The binder covers a patch of beta strands and loops on a DUF3862 domain-containing protein from Betaproteobacteria, where leucines and valines lie among polar side chains. All structures and binding effects described here are computed, and none has been measured.

Target sequence: MSFRSAVLACSALWLAACGSPLSMENYNKLKVGQSFDEVKQVIGEPARCDETLGVRSCQWGDEQRGISVNFVGGQVLLLSAKNLK

Starting antibody Fv: VH: QVQLQQSGPRLVRPSQTLSLTCAISGDSLSNSVEIVSWIRQSPSRGLEWLGRTLYSSMVYNDYAVSVKSRITVNPDTSRNQFTLQLNSVTPEDTALYYCARERVIDGKLSSGNLAYWGQGTLVTVSS VL: QSALTQPASVSGSPGQSITISCTGTSSSDIGDDYVNWYQQHPDKAPKVLLYEVSKRPSGVSSRFSGSKSGNTASLTISGLQAEDQADYHCSSAVGPKELVFGGGTKLTVL

Predicted structure:
């Protein structure tokens, strides 16, 4: 494998996903009322989701570092973050 | 500390509307969402969940199937007061009525964790 | 009647362990993360003992523990004390938007 090919791939990936999507900057782009797809456009796919009592609760990252988003009626109702930069 | 104070009439006649109010106070009111449930208790039925309001910039209500056609739970004009209305009551609606607030832990809504309860209001429905 | 079945009563002596079950019906399943347990002394509102099956709120003794296996959740009280004499209620989500309580269990400490 060529380190030149790795550099180009890393550069493309870094431009598209420079830094972790789990950042305080990205968290601050999330708003109450956004759809699930709008949230994914900012922070990518969640690690897990579950649903009960009409609430879809999704977690990005883990309990130590991540973003939690709760959806009701297809829209963000509650957001929180833990240990983001 | 979070406290729930209930108010409302203790005697209601059949066919009338039962209306109860739950006022929430305390230092945790700065959360962006309030989730308040109404529960009643009677010797014959035990604890019975009636419904809830999820209050934020938007309002969502869920009701138990058994009372869905007769019930409304609404926030007042502020996030710290919630009202239960139960229409067309009968003596079978006689019960001790509670409001309860869910505790949001680690950013997760809707665990059904009713961590804070009002003092209860005994409502008698009779002629 | 209730979609969640609890024994009507249980009893134990001080220092013993007891277990109270909460079982969903064949038409109603208990959600994995949403079983809660409440203790209720006479003339008092219920107080949450456990949430999300086994998690203890701050201030609840470690003598209270919870578990779930299949469609049955269990509350275990170890080192039974006189003040544990109370009613115990489970709750769970049943269906997509409805919270349901079990019928309740009266614990007697002898």
């Amino acid at each position: 494998m060529s380190f030149r090919s790795a550099v180009l791939a890393c550069s493309a990936l870094w431009l598209a996903a420079c830094g972790s999507p789990l950042s305080m900057e990205n968290y601050n782009k999330l708003k109450v009322g956004q759809s699930f797809d709008e949230v994914k456009q900012v922070i990518g796919e969640p690690a897990r989701c579950d649903e009960t009592l009409g609430v879809r609760s999704c977690q990005w990252g883990d309990e130590q570092r991540g973003i939690s988003v709760n959806f009701v009626g297809g829209q963000v109702l509650l957001l929180s973050a833990k240990n983001l930069k | 500390q979070v406290q729930l104070q209930q108010s409302g009439p203790r005697l209601v006649r059949p066919s009338q509307t039962l209306s109860l109010t739950c006022a929430i106070s305390g230092d945790s009111l700065s959360n962006s969402v309030e989730i308040v449930s109404w529960i009643r208790q009677s010797p014959s039925r035990g604890l019975e969940w009636l419904g809830r309001t999820l209050y934020s910039s938007m309002v969502y209500n869920d009701y138990a199937v058994s009372v869905k056609s007769r019930i409304t739970v609404n926030p007042d004009t502020s996030r710290n007061q919630f009202t239960l209305q139960l229409n067309s009551v009968t003596p079978e609606d006689t019960a001790l009525y509670y409001c309860a607030r869910e505790r949001v832990i680690d950013g997760k809504l809707s665990s059904g964790n009713l961590a804070y309860w009002g003092q209860g209001t005994l409502v008698t429905v009779s002629s | 009647q209730s979609a969640l079945t609890q024994p009507a009563s249980v009893s134990g002596s001080p220092g013993q362990s007891i277990t109270i079950s909460c079982t969903g019906t064949s038409s109603s399943d208990i959600g994995d993360d949403y079983v809660n347990w409440y203790q209720q002394h006479p003339d008092k509102a219920p107080k949450v003992l456990l949430y999300e099956v086994s998690k203890r709120p701050s201030g609840v003794s470690s003598r209270f523990s919870g578990s779930k296996s299949g469609n049955t959740a269990s509350l275990t009280i170890s080192g039974l004390q006189a003040e544990d004499q109370a009613d115990y209620h489970c709750s769970s989500a049943v269906g997509p938007k409805e919270l349901v309580f079990g019928g309740g269990t009266k614990l007697t400490v002898l």

Binder residues are marked VH or VL, and unmarked residues belong to the target. Numbering runs sequentially along each chain. Each variant is built on and compared with the working design, the best one so far.

## VH Y60F/VL E98Q

VH Y60 lies against V72 and L77 and hydrogen-bonds to the V72 backbone, while VL E98 grazes L53. If only variants that improve binding are worth keeping, does VH Y60F/VL E98Q qualify?

Prediction: It qualifies; binding goes up, and this becomes the working design.

VH F60 keeps both nonpolar contacts without the hydrogen bond, and VL Q98 still grazes L53. VL P96 loses its backbone bonds to L53 and G54. The ring may matter more than its hydroxyl, but neither replacement can be credited alone.

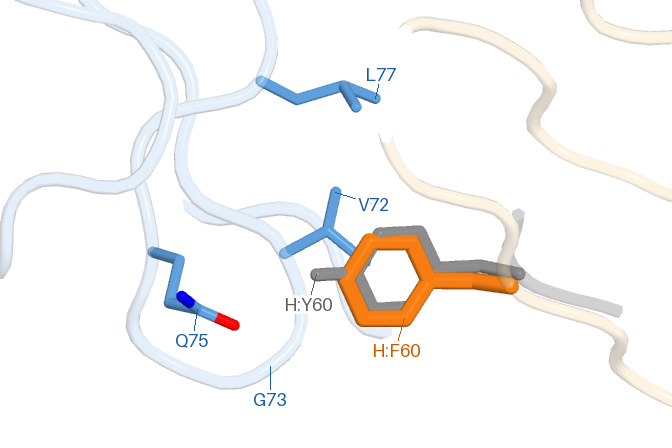
VH Y60F near V72, G73, Q75 and L77, with the old side chain gray, the new one orange and target residues blue. Dashes in these pictures mark polar contacts in a single prediction; a bond that most other predictions lack is treated as absent in the text.

## VH S111P

VH S111, in CDR-H3, only brushes T52 and L53. Could VH S111P cost the binder some of its grip?

Prediction: No, the grip tightens, and the proline carries forward.

VH P111 settles against T52, L53 and V55. Its ring probably adds nonpolar contact and steadies the loop. Nearby, VH D106 gains a backbone hydrogen bond to S80, VH G107 loses its bond to N70, and VH K108 exchanges a salt bridge with D50 for contact with S68.

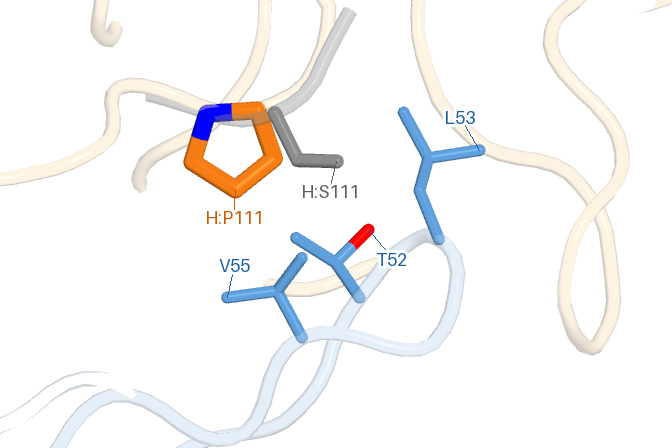
VH S111P beside T52, L53 and V55.

## VH L109F/G112W

VH L109 nestles among V55, N70 and L78, its backbone hydrogen-bonded to N70. VH G112 skims L53. Would VH L109F/G112W disrupt binding?

Prediction: Yes, binding is severely disrupted.

The binder shifts to another pose, where the VH F109 backbone bonds to Q75 and VH W112 grazes K31. The original fit probably cannot accommodate one or both rings.

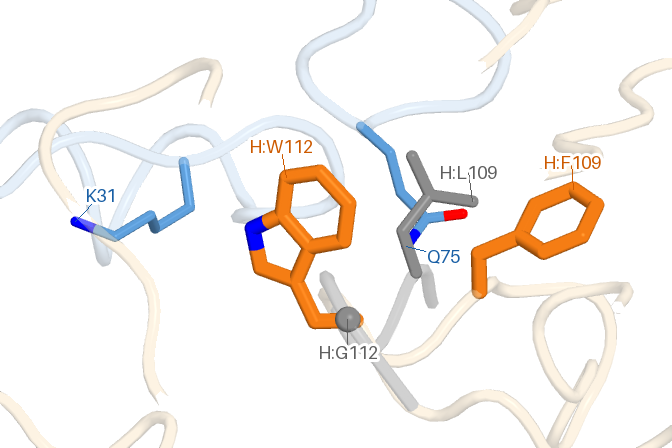
VH L109F/G112W with K31 and Q75, the earlier binder superimposed on the variant's pose.

## VH D106L

VH D106 hydrogen-bonds to S80 through its backbone. Is VH D106L a gain, a loss or a wash?

Prediction: A large loss.

VH L106 keeps only faint contact with S80. A backbone bond needs no particular side chain, so the effect may be indirect, with aspartate helping to shape the loop.

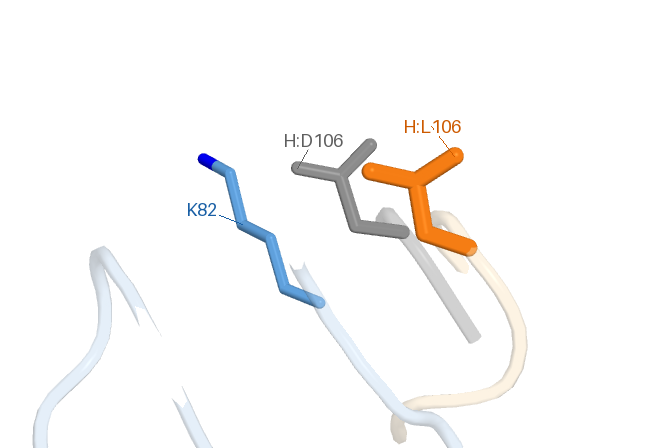
VH D106L shown with K82.

## VH V33W/F60H

VH V33 rests on L77, and VH F60 now meets V72 and G73. True or false: VH V33W/F60H would cost some binding?

Prediction: True, binding weakens.

VH W33 reaches L78 as well as L77, but VH H60 keeps only V72. VH L54 loses L77, and VH D106 loses its bond to S80. Tryptophan may crowd its neighbours, or polar histidine may suit this nonpolar spot poorly.

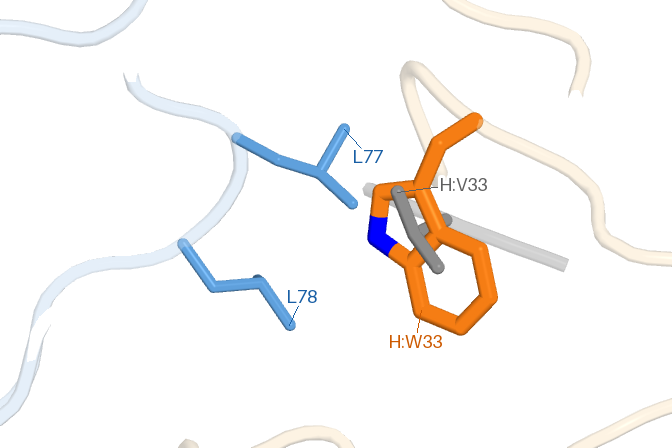
VH V33W beside L77 and L78.

## VH D106Q/VL L99W

VH D106 makes its backbone bond to S80, and VL L99 leans on L53. Judge VH D106Q/VL L99W: does binding drop?

Prediction: Yes, it drops steeply.

The binder cannot be placed reliably, so contacts offer no explanation. Removing the aspartate and crowding L53 are both possible causes.

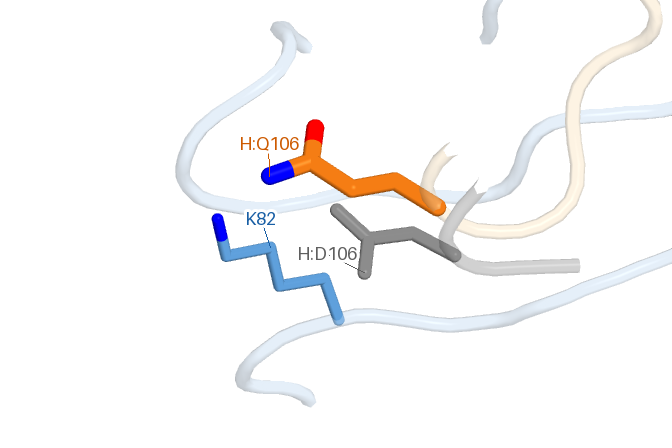
VH D106Q shown with K82.

## VH S56E/L109T

VH S56 brushes L77, while VH L109 sits among V55, N70 and L78. Does VH S56E/L109T qualify as an improvement?

Prediction: It doesn't; binding goes far down.

No dependable complex emerges. Threonine may be too short and polar to replace leucine, and glutamate may bring an unwelcome charge near L77.

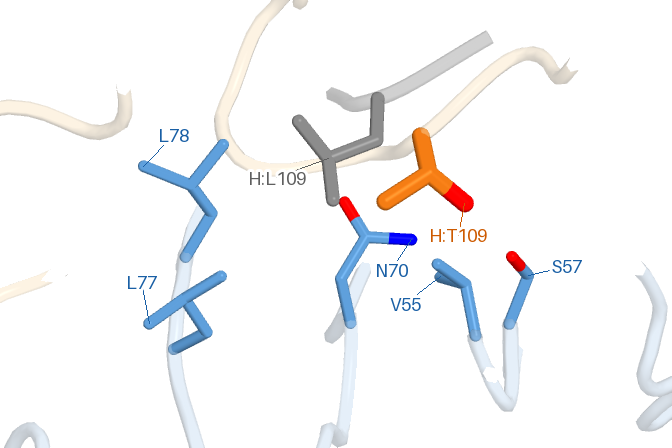
VH L109T superimposed on the working design's pose, with V55, S57, N70, L77 and L78.

## VH P111M

VH P111 contacts T52, L53 and V55. Could VH P111M loosen the binder's grip?

Prediction: Yes, the grip loosens greatly.

VH M111 retains T52 and V55 but not L53. VH L54 parts from V72 and L77, and VL Y34 loses a hydrogen bond to D50. Nonpolar character alone seems insufficient here, which points to proline's compact shape or rigidity.

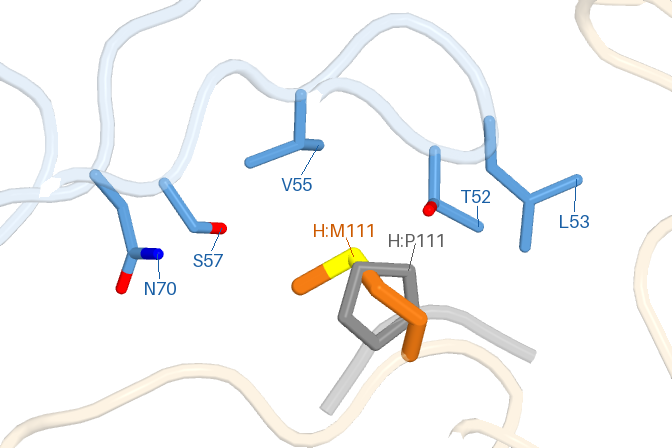
VH P111M with T52, L53, V55, S57 and N70.

## VH R52K/VL Y34D

VH R52 lies along L53 and hydrogen-bonds to its backbone. VL Y34 covers D50 and T52 and hydrogen-bonds to D50. Would VH R52K/VL Y34D disrupt binding?

Prediction: Yes, binding is badly disrupted.

The binder's position becomes uncertain. Lysine may not reproduce arginine's bonding geometry, and the new aspartate could repel D50, which already has VL D33 nearby.

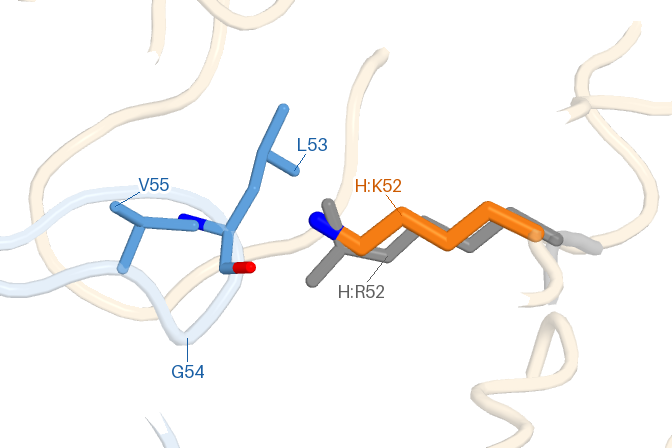
VH R52K superimposed on the working design's pose, with L53, G54 and V55.

## VL Y34H/L99F

VL Y34 engages D50 and T52, and VL L99 touches L53. A quick check on VL Y34H/L99F: gain, loss or wash?

Prediction: Loss.

VL H34 keeps T52 and the hydrogen bond to D50, but no longer rests against D50. VL F99 still meets L53. Either the smaller ring at VL 34 or the added bulk at VL 99 may worsen the fit.

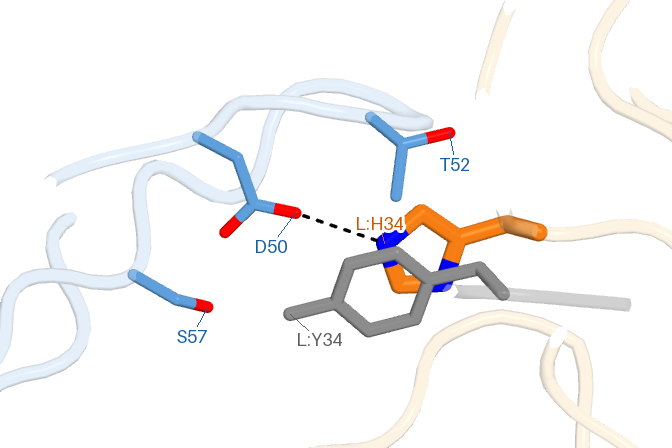
VL Y34H beside D50, T52 and S57.

## VH G107V

VH G107 passes lightly over N70, L78, L79 and S80. True or false: VH G107V would cost some binding?

Prediction: True, much binding is lost.

VH V107 presses against L78 and S80, while VH D106 loses its S80 bond and VH L54 loses L77. The loop probably needs glycine's small size or backbone freedom more than it needs extra contact.

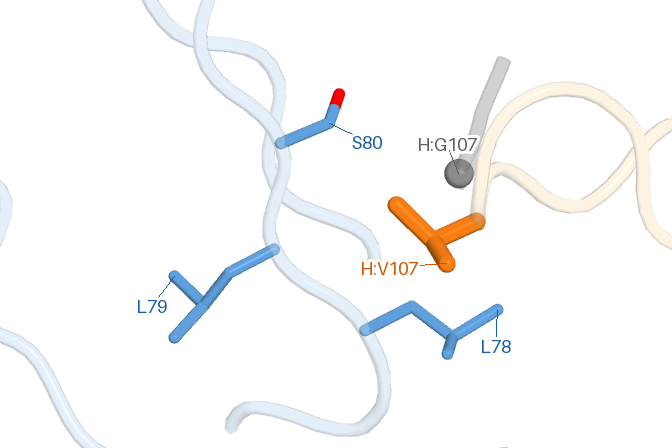
VH G107V beside L78, L79 and S80.

## VH S56F/G107S

VH S56 grazes L77, and VH G107 skims N70 and L78 through S80. Judge VH S56F/G107S: does binding drop?

Prediction: Yes, it drops sharply.

VH F56 lies against V72 and L77, and VH S107 still skims L78 through S80. However, VH L109 loses its close fit with N70 and L78, and VH L54 loses L77. Even serine may distort the loop, although the phenylalanine could also be responsible.

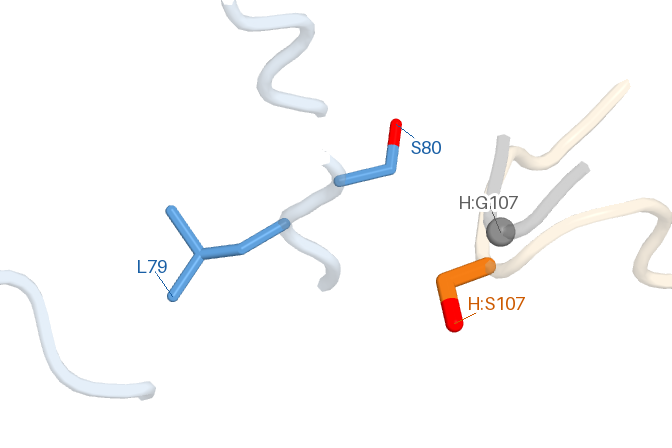
VH G107S beside L79 and S80.

## VL Y34I/L99V

VL Y34 bonds to D50 and covers T52, while VL L99 meets L53. Does VL Y34I/L99V earn a place by improving binding?

Prediction: It doesn't; binding goes down.

VL I34 keeps only T52, and VL V99 still reaches L53. Isoleucine's side chain cannot hydrogen-bond to D50, a plausible cause, though the shorter valine may contribute.

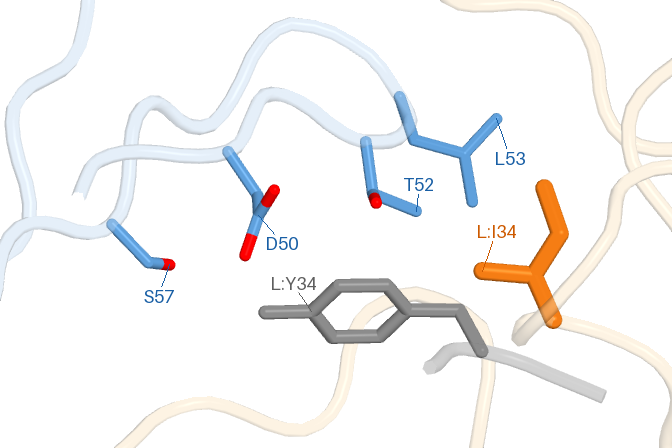
VL Y34I with D50, T52, L53 and S57.

## VH S32G/L54I

VH S32 in CDR-H1 brushes L78, and VH L54 in CDR-H2 spans V72 and L77. Could VH S32G/L54I cost the binder some grip?

Prediction: No, the grip tightens, and this becomes the working design.

VH G32 has no lasting contact, VH I54 keeps only V72, and VH D106 loses its S80 bond. These contacts do not explain the gain, and either replacement could be behind it. The result also suggests that losing the S80 bond, or the contact between VH 54 and L77, does not alone explain earlier setbacks.

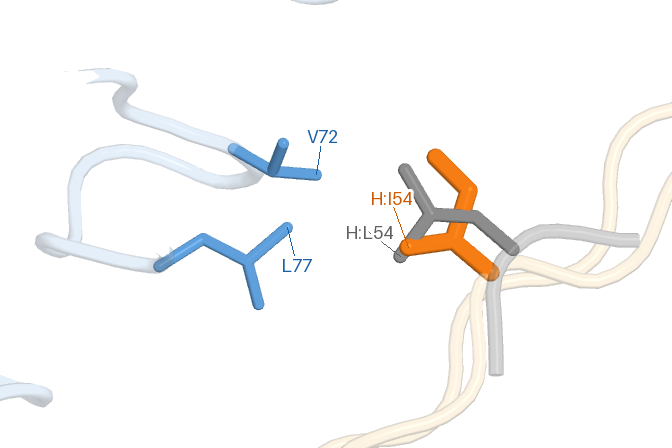
VH L54I beside V72 and L77.

## VH G107E/L109F

VH G107 skims N70 and L78 through S80, and VH L109 fits against V55, N70 and L78. Would VH G107E/L109F disrupt binding?

Prediction: Yes, binding is heavily disrupted.

There is no trustworthy structure to read contacts from. Both replacements add bulk where CDR-H3 approaches the strands, so crowding is plausible.

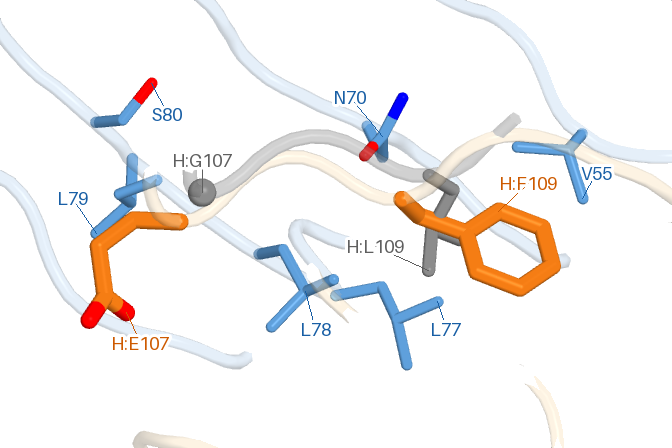
VH G107E/L109F with V55, N70, L77, L78, L79 and S80.

## What the target wants

The best design carries VH S32G/L54I/Y60F/S111P and VL E98Q. It is predicted to bind far better than the start, with a confidently modelled interface.

Final sequence: VH: QVQLQQSGPRLVRPSQTLSLTCAISGDSLSNGVEIVSWIRQSPSRGLEWLGRTIYSSMVFNDYAVSVKSRITVNPDTSRNQFTLQLNSVTPEDTALYYCARERVIDGKLSPGNLAYWGQGTLVTVSS VL: QSALTQPASVSGSPGQSITISCTGTSSSDIGDDYVNWYQQHPDKAPKVLLYEVSKRPSGVSSRFSGSKSGNTASLTISGLQAEDQADYHCSSAVGPKQLVFGGGTKLTVL

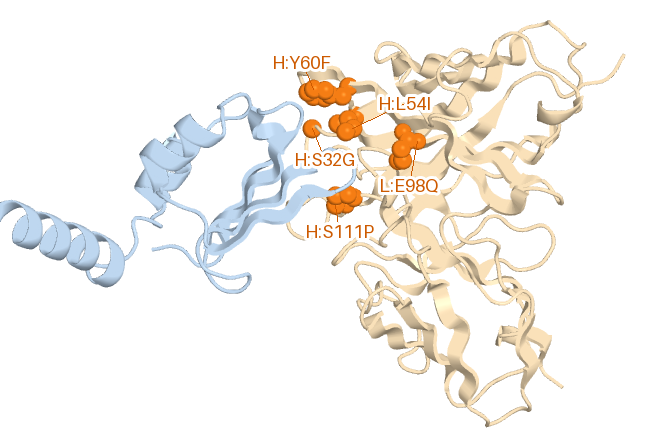
The whole final complex, with the target pale blue, the binder pale orange and side chains that differ from the start as orange spheres.

The predictions favor a compact CDR-H3: proline at VH 111 against T52, L53 and V55, leucine at VH 109 among V55, N70 and L78, glycine at VH 107 and aspartate at VH 106. Single replacements support each of these except the leucine, whose evidence comes from pairs.

Around this loop, paired replacements more tentatively favor VH F60 and VH I54 on V72, a small nonpolar VH V33 on L77, VH R52 bonding to the L53 backbone, VL L99 against L53, and VL Y34 offering D50 both a ring and a hydrogen bond. The predictions argue against added bulk in CDR-H3, a short polar residue at VH 109, tryptophan at VH 33 or VL 99, and new negative charge near D50 or L77.